# Reshaping a minibinder for a START-like domain protein

The target is a START-like domain-containing protein from Bacteroidales, and the sequence used here may be just one domain of it. The binding site spans an acid-rich helix with exposed leucines, along with neighboring strands and loops that carry aromatic and acidic side chains.

Target sequence: MNKKMLTIEYPIRNASISVLWNSVGTALGLSEWFADVVTVAGNEYTFAWDDNEQTAILIDKKPNSFIRFQWAEDMNATAFFEIKISKEAITRGITLVVTDFANPDEMDDLKLLWDKQINELKRKIGI

Starting binder, 64 residues: MNEEFKKKVSRLFKDPKQRAKFLDYIENNGPGGLNAEDVGVNDEDDKRKMRLLVRFYVLLRREQ

Computed backbone of the complex, before any changes:
């Protein structure tokens, strides 16, 4: 089954690009909101939720810009997930742009999951 | 177990046997140590559904 791309924009107020990058672009930052534990070995990131481990491969990252992963079970597919920090040049507004992939019957659930995860991020950094 | 979570499992896991095994495992053990073999899941799409549902379980439980 071919997965479909989901893109979600989260306007961010009261946080700098550097604060956001520390939260999304580092294992320590991700362990504060995304997963309970984040373990890194090379490009292999292991995320744990209540000791349930899920492994992703870091595909690419650019400091203060984006970080992109592929779940290990997706390695023969086009699917990935990405968190990007976007800044509007004129308004100077900052947006977190999440890209992920899911089957059509999972899309609403995946969006709700990201909404909850980003709310945890906001709570953790005080916004 | 949270009713919203059970509804998500029922919608995403169509196979009644896999659904029952998944819910039973979570009820008795929580998500720690759960793998596809415990539920009889072999399909990559169903493994992704398991991964999504575990994350939901944890988040929903913390919201009470």
């Amino acid at each position: 089954m071919n997965k479909k791309m989901l893109t979600i924009e989260y306007p961010i107020r009261n946080a700098s690009i550097s604060v956001l990058w520390n939260s999304v672009g580092t294992a320590l930052g991700l362990s504060e909101w995304f997963a309970d534990v984040v373990t890194v070995a090379g490009n292999e990131y292991t995320f744990a939720w209540d000791d349930n481990e899920q492994t992703a491969i870091l595909i690419d990252k650019k400091p203060n810009s984006f970080i992109r992963f592929q779940w290990a079970e997706d390695m023969n597919a086009t699917a990935f997930f990405e968190i990007k920090i976007s800044k509007e040049a004129i308004t100077r507004g900052i947006t977190l742009v999440v890209t992920d992939f899911a089957n059509p019957d999972e899309m609403d659930d995946l969006k709700l999951l990201w909404d909850k995860q980003i709310n945890e991020l906001k709570r953790k950094i005080g916004i | 177990m949270n009713e919203e979570f059970k509804k998500k499992v029922s919608r995403l896991f169509k196979d009644p046997k896999q659904r029952a095994k998944f819910l039973d495992y979570i009820e008795n053990n929580g998500p720690g140590g759960l793998n596809a073999e415990d539920v009889g899941v072999n399909d990559e799409d169903d493994k992704r559904k398991m991964r999504l549902l575990v994350r939901f379980y944890v988040l929903l439980r913390r919201e009470q």

The binder meets this site mainly through its third helix, helped by its first helix and a loop. All structures and binding outcomes described here are computed rather than measured. Each trial modifies the reference, meaning the best design so far, and is compared with it.

## Trial 1: F to L at position 56

Changing F to L at position 56, in the third helix, raises predicted affinity. Leucine rests against the target's D109, L112 and L113, just as phenylalanine does, so the smaller side chain may simply fit this patch more comfortably. This design becomes the reference.

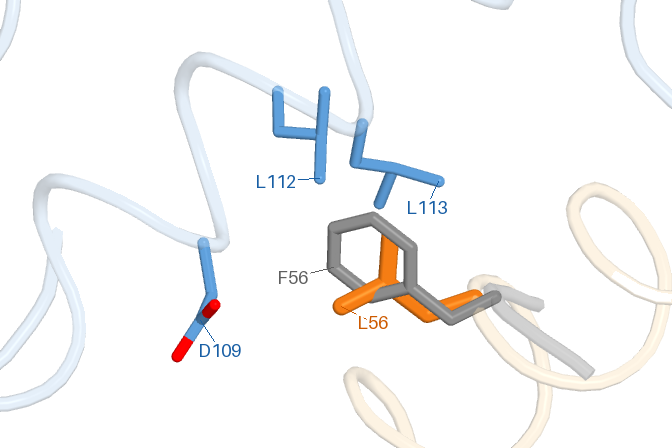
F to L at position 56, with the old side chain gray, the new one orange, and target D109, L112 and L113 blue. Here and below, any dashes link polar atoms that lie close in one sampled model; the discussion ignores those that don't recur across predictions.

## Trial 2: R to S at position 55, L to V at position 56

With R to S at position 55 and L to V at position 56, the design comes out behind in the prediction. Arginine lies across target F34, W49, Q54 and L113, while serine reaches only L113. Valine loses target L112. Either shortening could be responsible, and neither is kept.

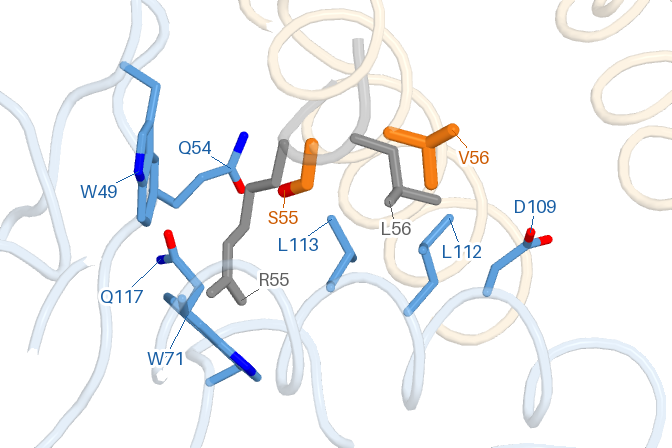
Substitutions to S55 and V56, near target W49, Q54, L112 and L113.

## Trial 3: L to S at position 34

Predicted affinity falls sharply with L to S at position 34. This loop residue loses its backbone hydrogen bond to target N52. Serine has the same backbone atoms, so leucine's side chain probably helps hold the loop in place. L34 stays.

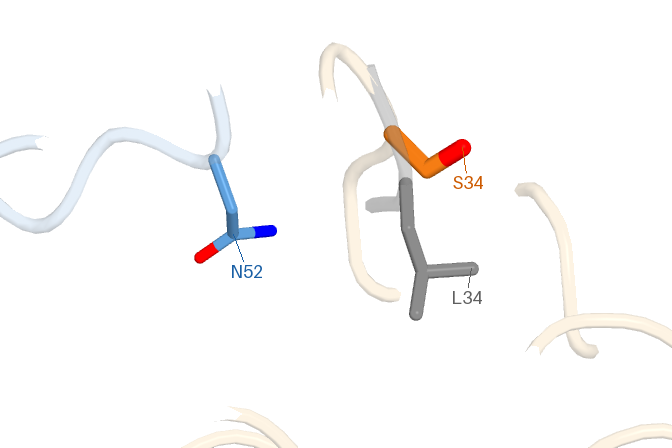
L to S at position 34, beside target N52.

## Trial 4: G to P at position 32, L to I at position 52

Combining G to P at position 32 with L to I at position 52 is expected to give a much weaker binder. In the third helix, isoleucine keeps target D109 and L110 but loses E106 and L113. Position 32 only grazes the target either way, though rigid proline may strain its loop. The pair is dropped.

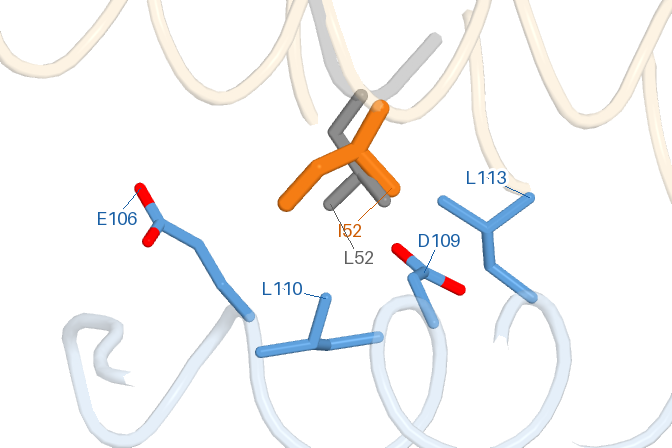
L to I at position 52, with target E106, D109, L110 and L113.

## Trial 5: L to N at position 12

Substituting L to N at position 12, in the first helix, lowers predicted affinity. Leucine leans on target D105 and E106, whereas polar asparagine hardly engages the surface. Binder K49 also loses its salt bridge to target E106. The reference keeps leucine.

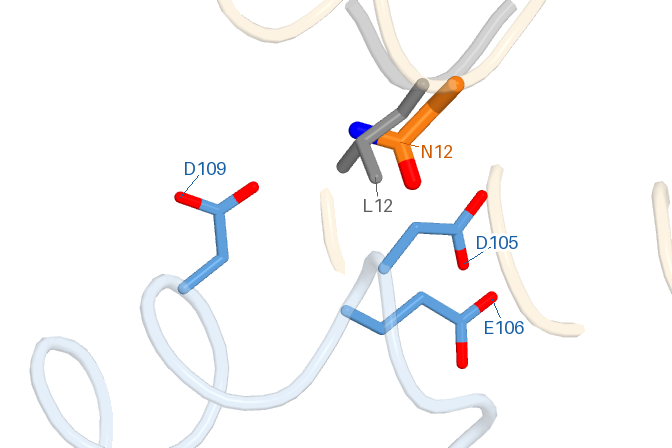
L to N at position 12, near target D105, E106 and D109.

## Trial 6: K to N at position 8

K to N at position 8, also in the first helix, comes out behind in the prediction. Lysine forms a salt bridge with target D109, which the shorter, neutral asparagine cannot replace. K8 is retained.

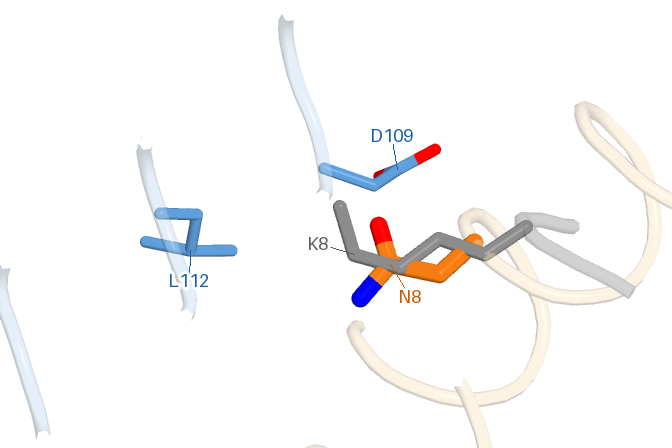
K to N at position 8, with target D109 and L112.

## Trial 7: K to R at position 49

Predicted affinity holds about level after K to R at position 49, in the third helix. Arginine preserves the salt bridges to target D105 and E106, suggesting that either positive side chain serves. The reference is unchanged.

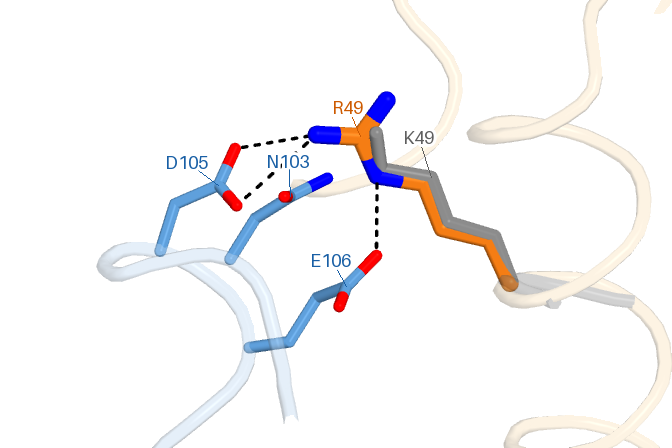
K to R at position 49, facing target D105 and E106.

## Trial 8: K to H at position 49

The variant with K to H at position 49 is expected to be a weaker binder. Histidine, usually uncharged, hydrogen bonds to target E106 but gives up the salt bridges to D105 and E106. Charge appears to matter here, and lysine stays.

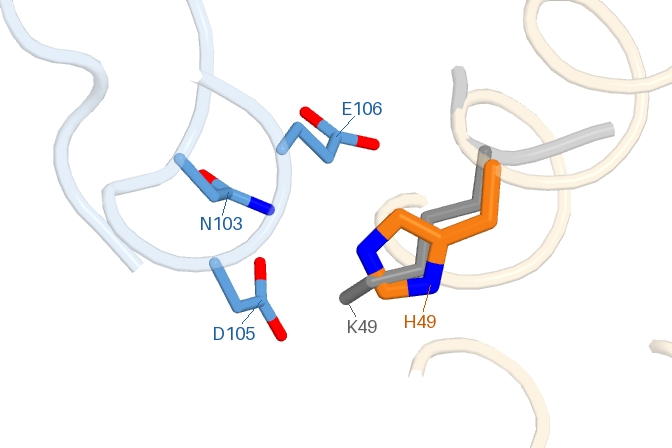
K to H at position 49, facing target D105 and E106.

## Trial 9: K to R at position 49, L to F at position 56

Together, K to R at position 49 and L to F at position 56 lower predicted affinity. Both positions keep their partners, although binder L34 loses its hydrogen bond to target N52. Trials 1 and 7 point to phenylalanine as the likelier cause. Neither substitution is adopted.

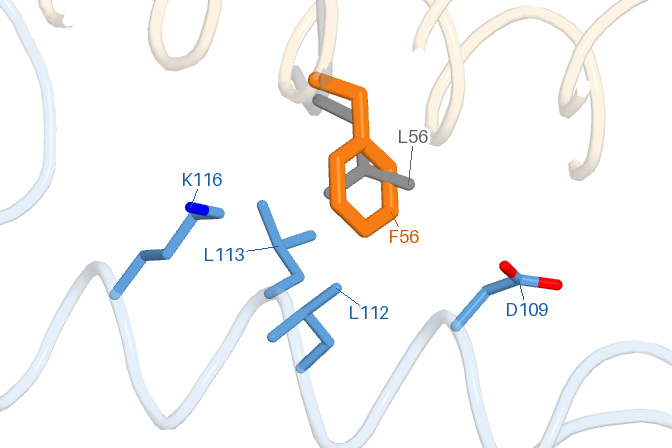
L to F at position 56, among target D109, L112, L113 and K116.

## Trial 10: E to F at position 44, R to K at position 48

E to F at position 44 plus R to K at position 48 roughly ties with the reference in the prediction. At this end of the third helix, phenylalanine gains contact with target E73 as position 48 loses it. Lysine keeps the salt bridge to target D74 and remains near the target's like-charged K3. The reference stands.

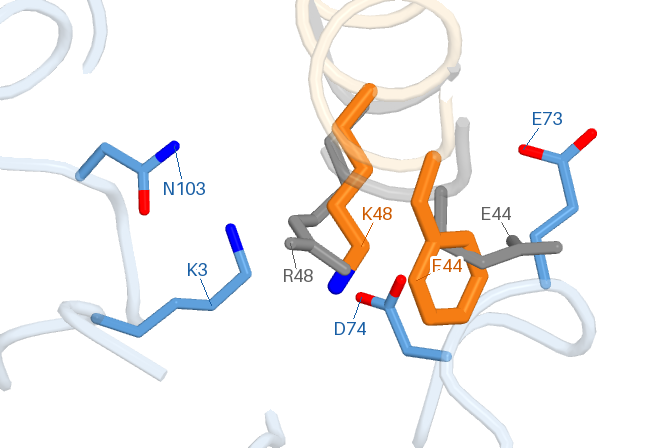
Substitutions to F44 and K48, near target K3, E73 and D74.

## Trial 11: R to N at position 62

With R to N at position 62, late in the third helix, predicted affinity falls. Arginine forms salt bridges with target D36 and D50, while asparagine finds no lasting partner, probably for lack of reach and charge. R62 remains.

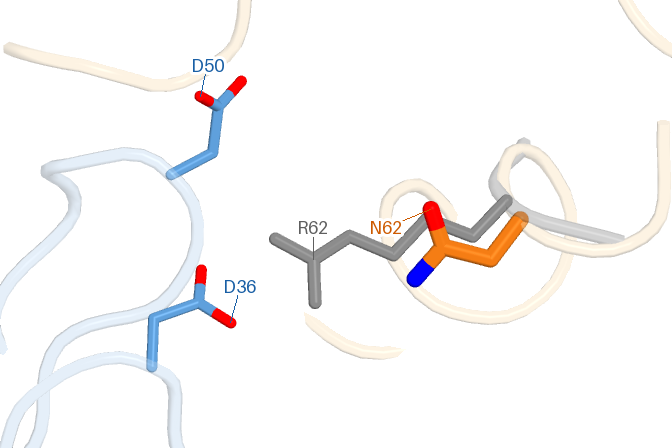
R to N at position 62, with target D36 and D50.

## Trial 12: R to I at position 11, V to F at position 58

The design carrying R to I at position 11 and V to F at position 58 comes out far behind in the prediction. Isoleucine removes a salt bridge from the first helix to target D109. Phenylalanine meets target W49 and D50 as valine does, but may crowd binder P31, which loses contact with D50. The effects cannot be separated, and both substitutions are discarded.

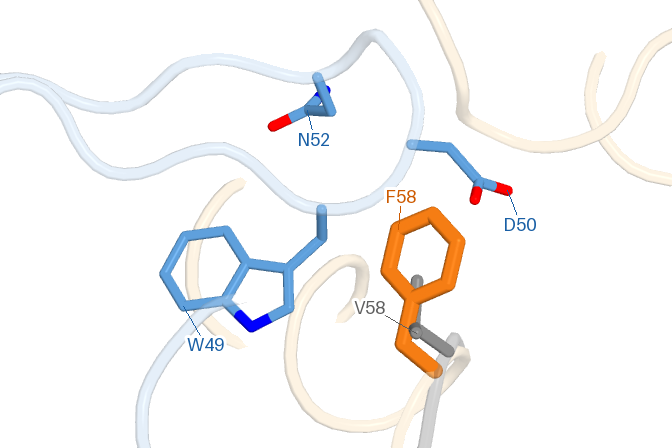
V to F at position 58, beside target W49, D50 and N52.

## Trial 13: L to A at position 34, L to R at position 56

A much weaker binder is expected from L to A at position 34 with L to R at position 56. The binder cannot be placed reliably on the target, so its new contacts are unknown. A loosened loop near target N52 or a charge against target L112 and L113 could each contribute. Both binder leucines stay.

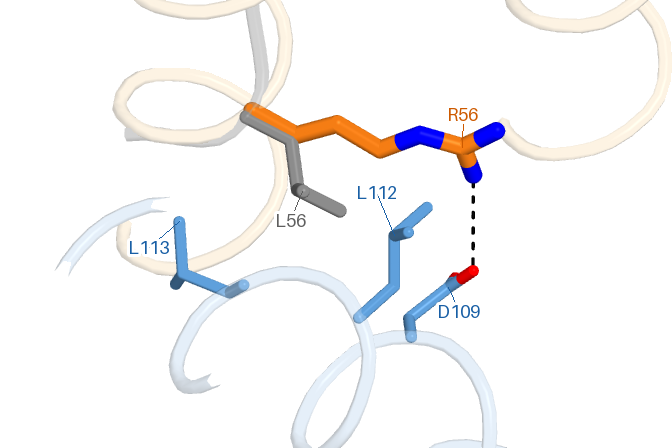
L to R at position 56, shown with target D109, L112 and L113.

## Trial 14: P to K at position 16

P to K at position 16 leaves predicted affinity essentially unchanged. This second-helix position has no persistent contact with the target before or after, and the reference keeps proline.

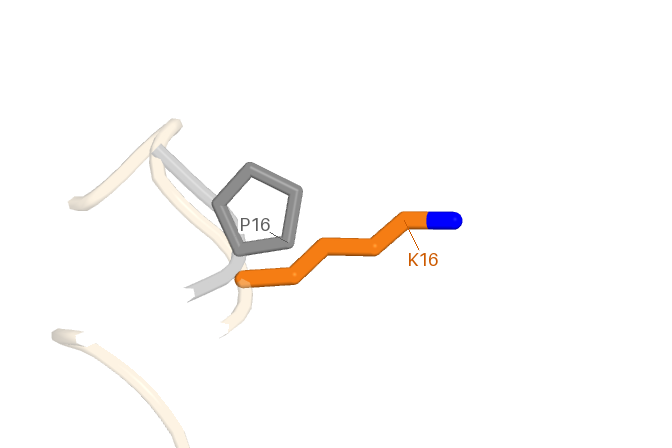
P to K at position 16, with no target residue close enough to draw.

## Trial 15: L to T at position 56

Predicted affinity falls after L to T at position 56. Where leucine covers target D109, L112 and L113, threonine only brushes L113. It seems too short and polar for this patch and is not kept.

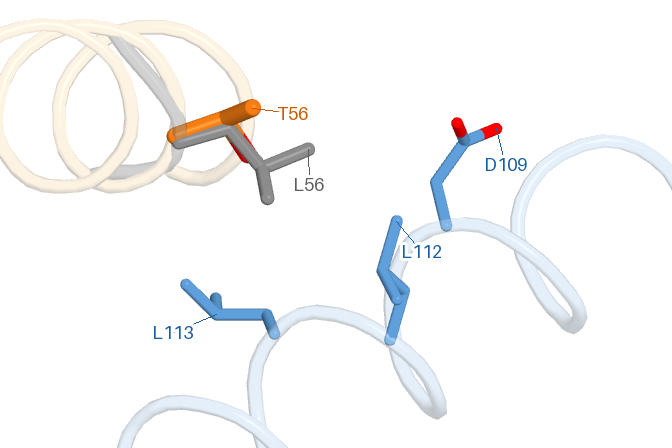
L to T at position 56, near target D109, L112 and L113.

## Trial 16: G to A at position 32, L to I at position 52

Pairing G to A at position 32 with L to I at position 52 puts the design ahead in the prediction. Alanine only skims the target, but neighboring binder G33 gains a backbone-to-backbone hydrogen bond with target D51. Isoleucine again contacts target D109 and L110.

This design differs from trial 4 only at position 32, so alanine evidently suits the loop far better than proline. Which substitution supplies the gain over the reference is unresolved, and both are carried forward.

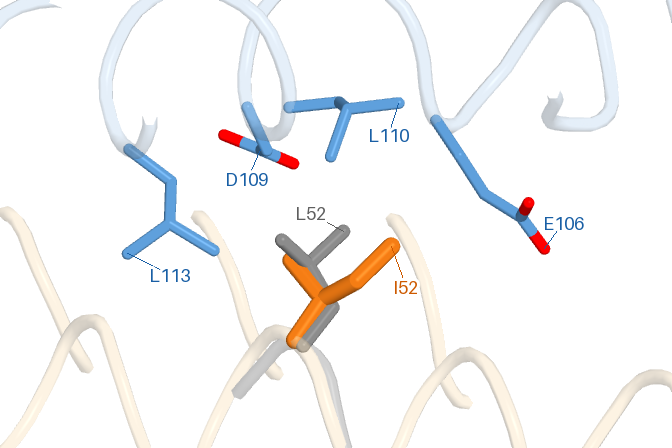
L to I at position 52, among target E106, D109, L110 and L113.

## Trial 17: Q to I at position 18

With Q to I at position 18, in the second helix, the design is expected to be a stronger binder. Neither residue engages the target consistently, so the contacts do not explain the gain, though an effect on the binder's own fold is possible. I18 joins the reference.

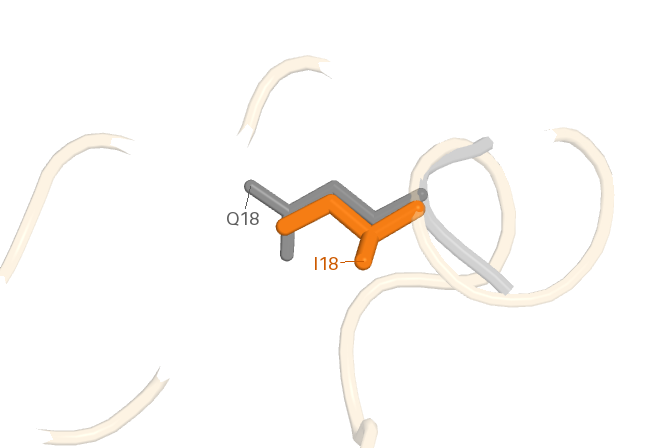
Q to I at position 18, with no target residue near enough to show.

## Trial 18: I to H at position 52, R to W at position 62

Predicted affinity falls steeply with I to H at position 52 and R to W at position 62. Histidine keeps target L110 and trades D109 for L113, placing a polar ring against leucines. Tryptophan settles against target A35 and E120, giving up the salt bridges to D36 and D50. The hydrogen bond from binder G33 also disappears. Either substitution may contribute, and neither is kept.

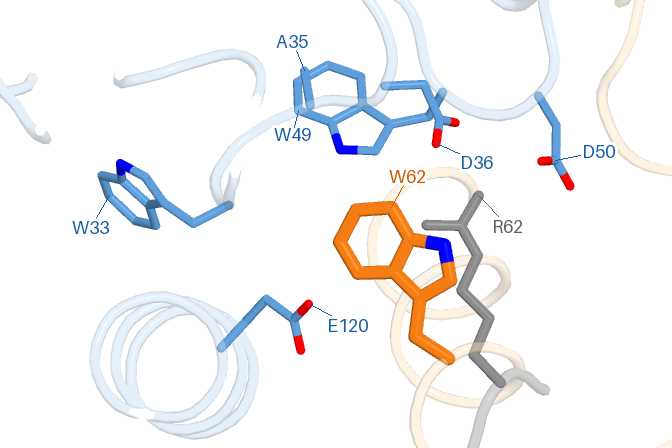
R to W at position 62, near target A35, D36, D50 and E120.

## The resulting design

The best design comes from trial 17 and is expected to be a much stronger binder than the start. It carries Q to I at position 18, G to A at position 32, L to I at position 52 and F to L at position 56.

Final sequence: MNEEFKKKVSRLFKDPKIRAKFLDYIENNGPAGLNAEDVGVNDEDDKRKMRILVRLYVLLRREQ

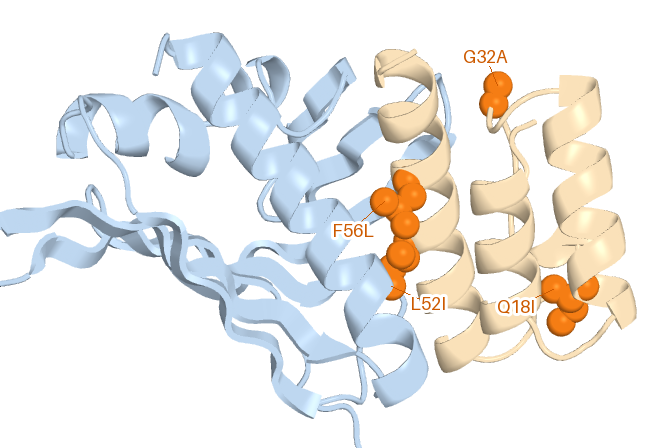
The final complex, with the target pale blue, the binder pale orange and the substituted side chains as orange spheres.

## What this target wants from a binder

The predictions favor positive side chains facing the target's acids: binder K8 and R11 at D109, lysine or arginine at position 49 by D105 and E106, and binder R62 at D36 and D50. Neutral replacements tried alone at positions 8, 49 and 62 all lower predicted affinity.

Along the target helix, they favor medium-sized aliphatic residues: leucine at binder position 12, leucine or isoleucine at 52, and leucine at 56 in preference to bulky phenylalanine or small, polar threonine. Binder R51, R55 and V58 cover the target's aromatic residues in the model, though none is varied alone.

The binder loop uses its backbone to bond with target D51 and N52, so its shape appears to matter. There the predictions favor keeping L34 and pairing A32 with I52, while avoiding serine at position 34 and proline at position 32. They also favor isoleucine at position 18, even though it lies outside the interface.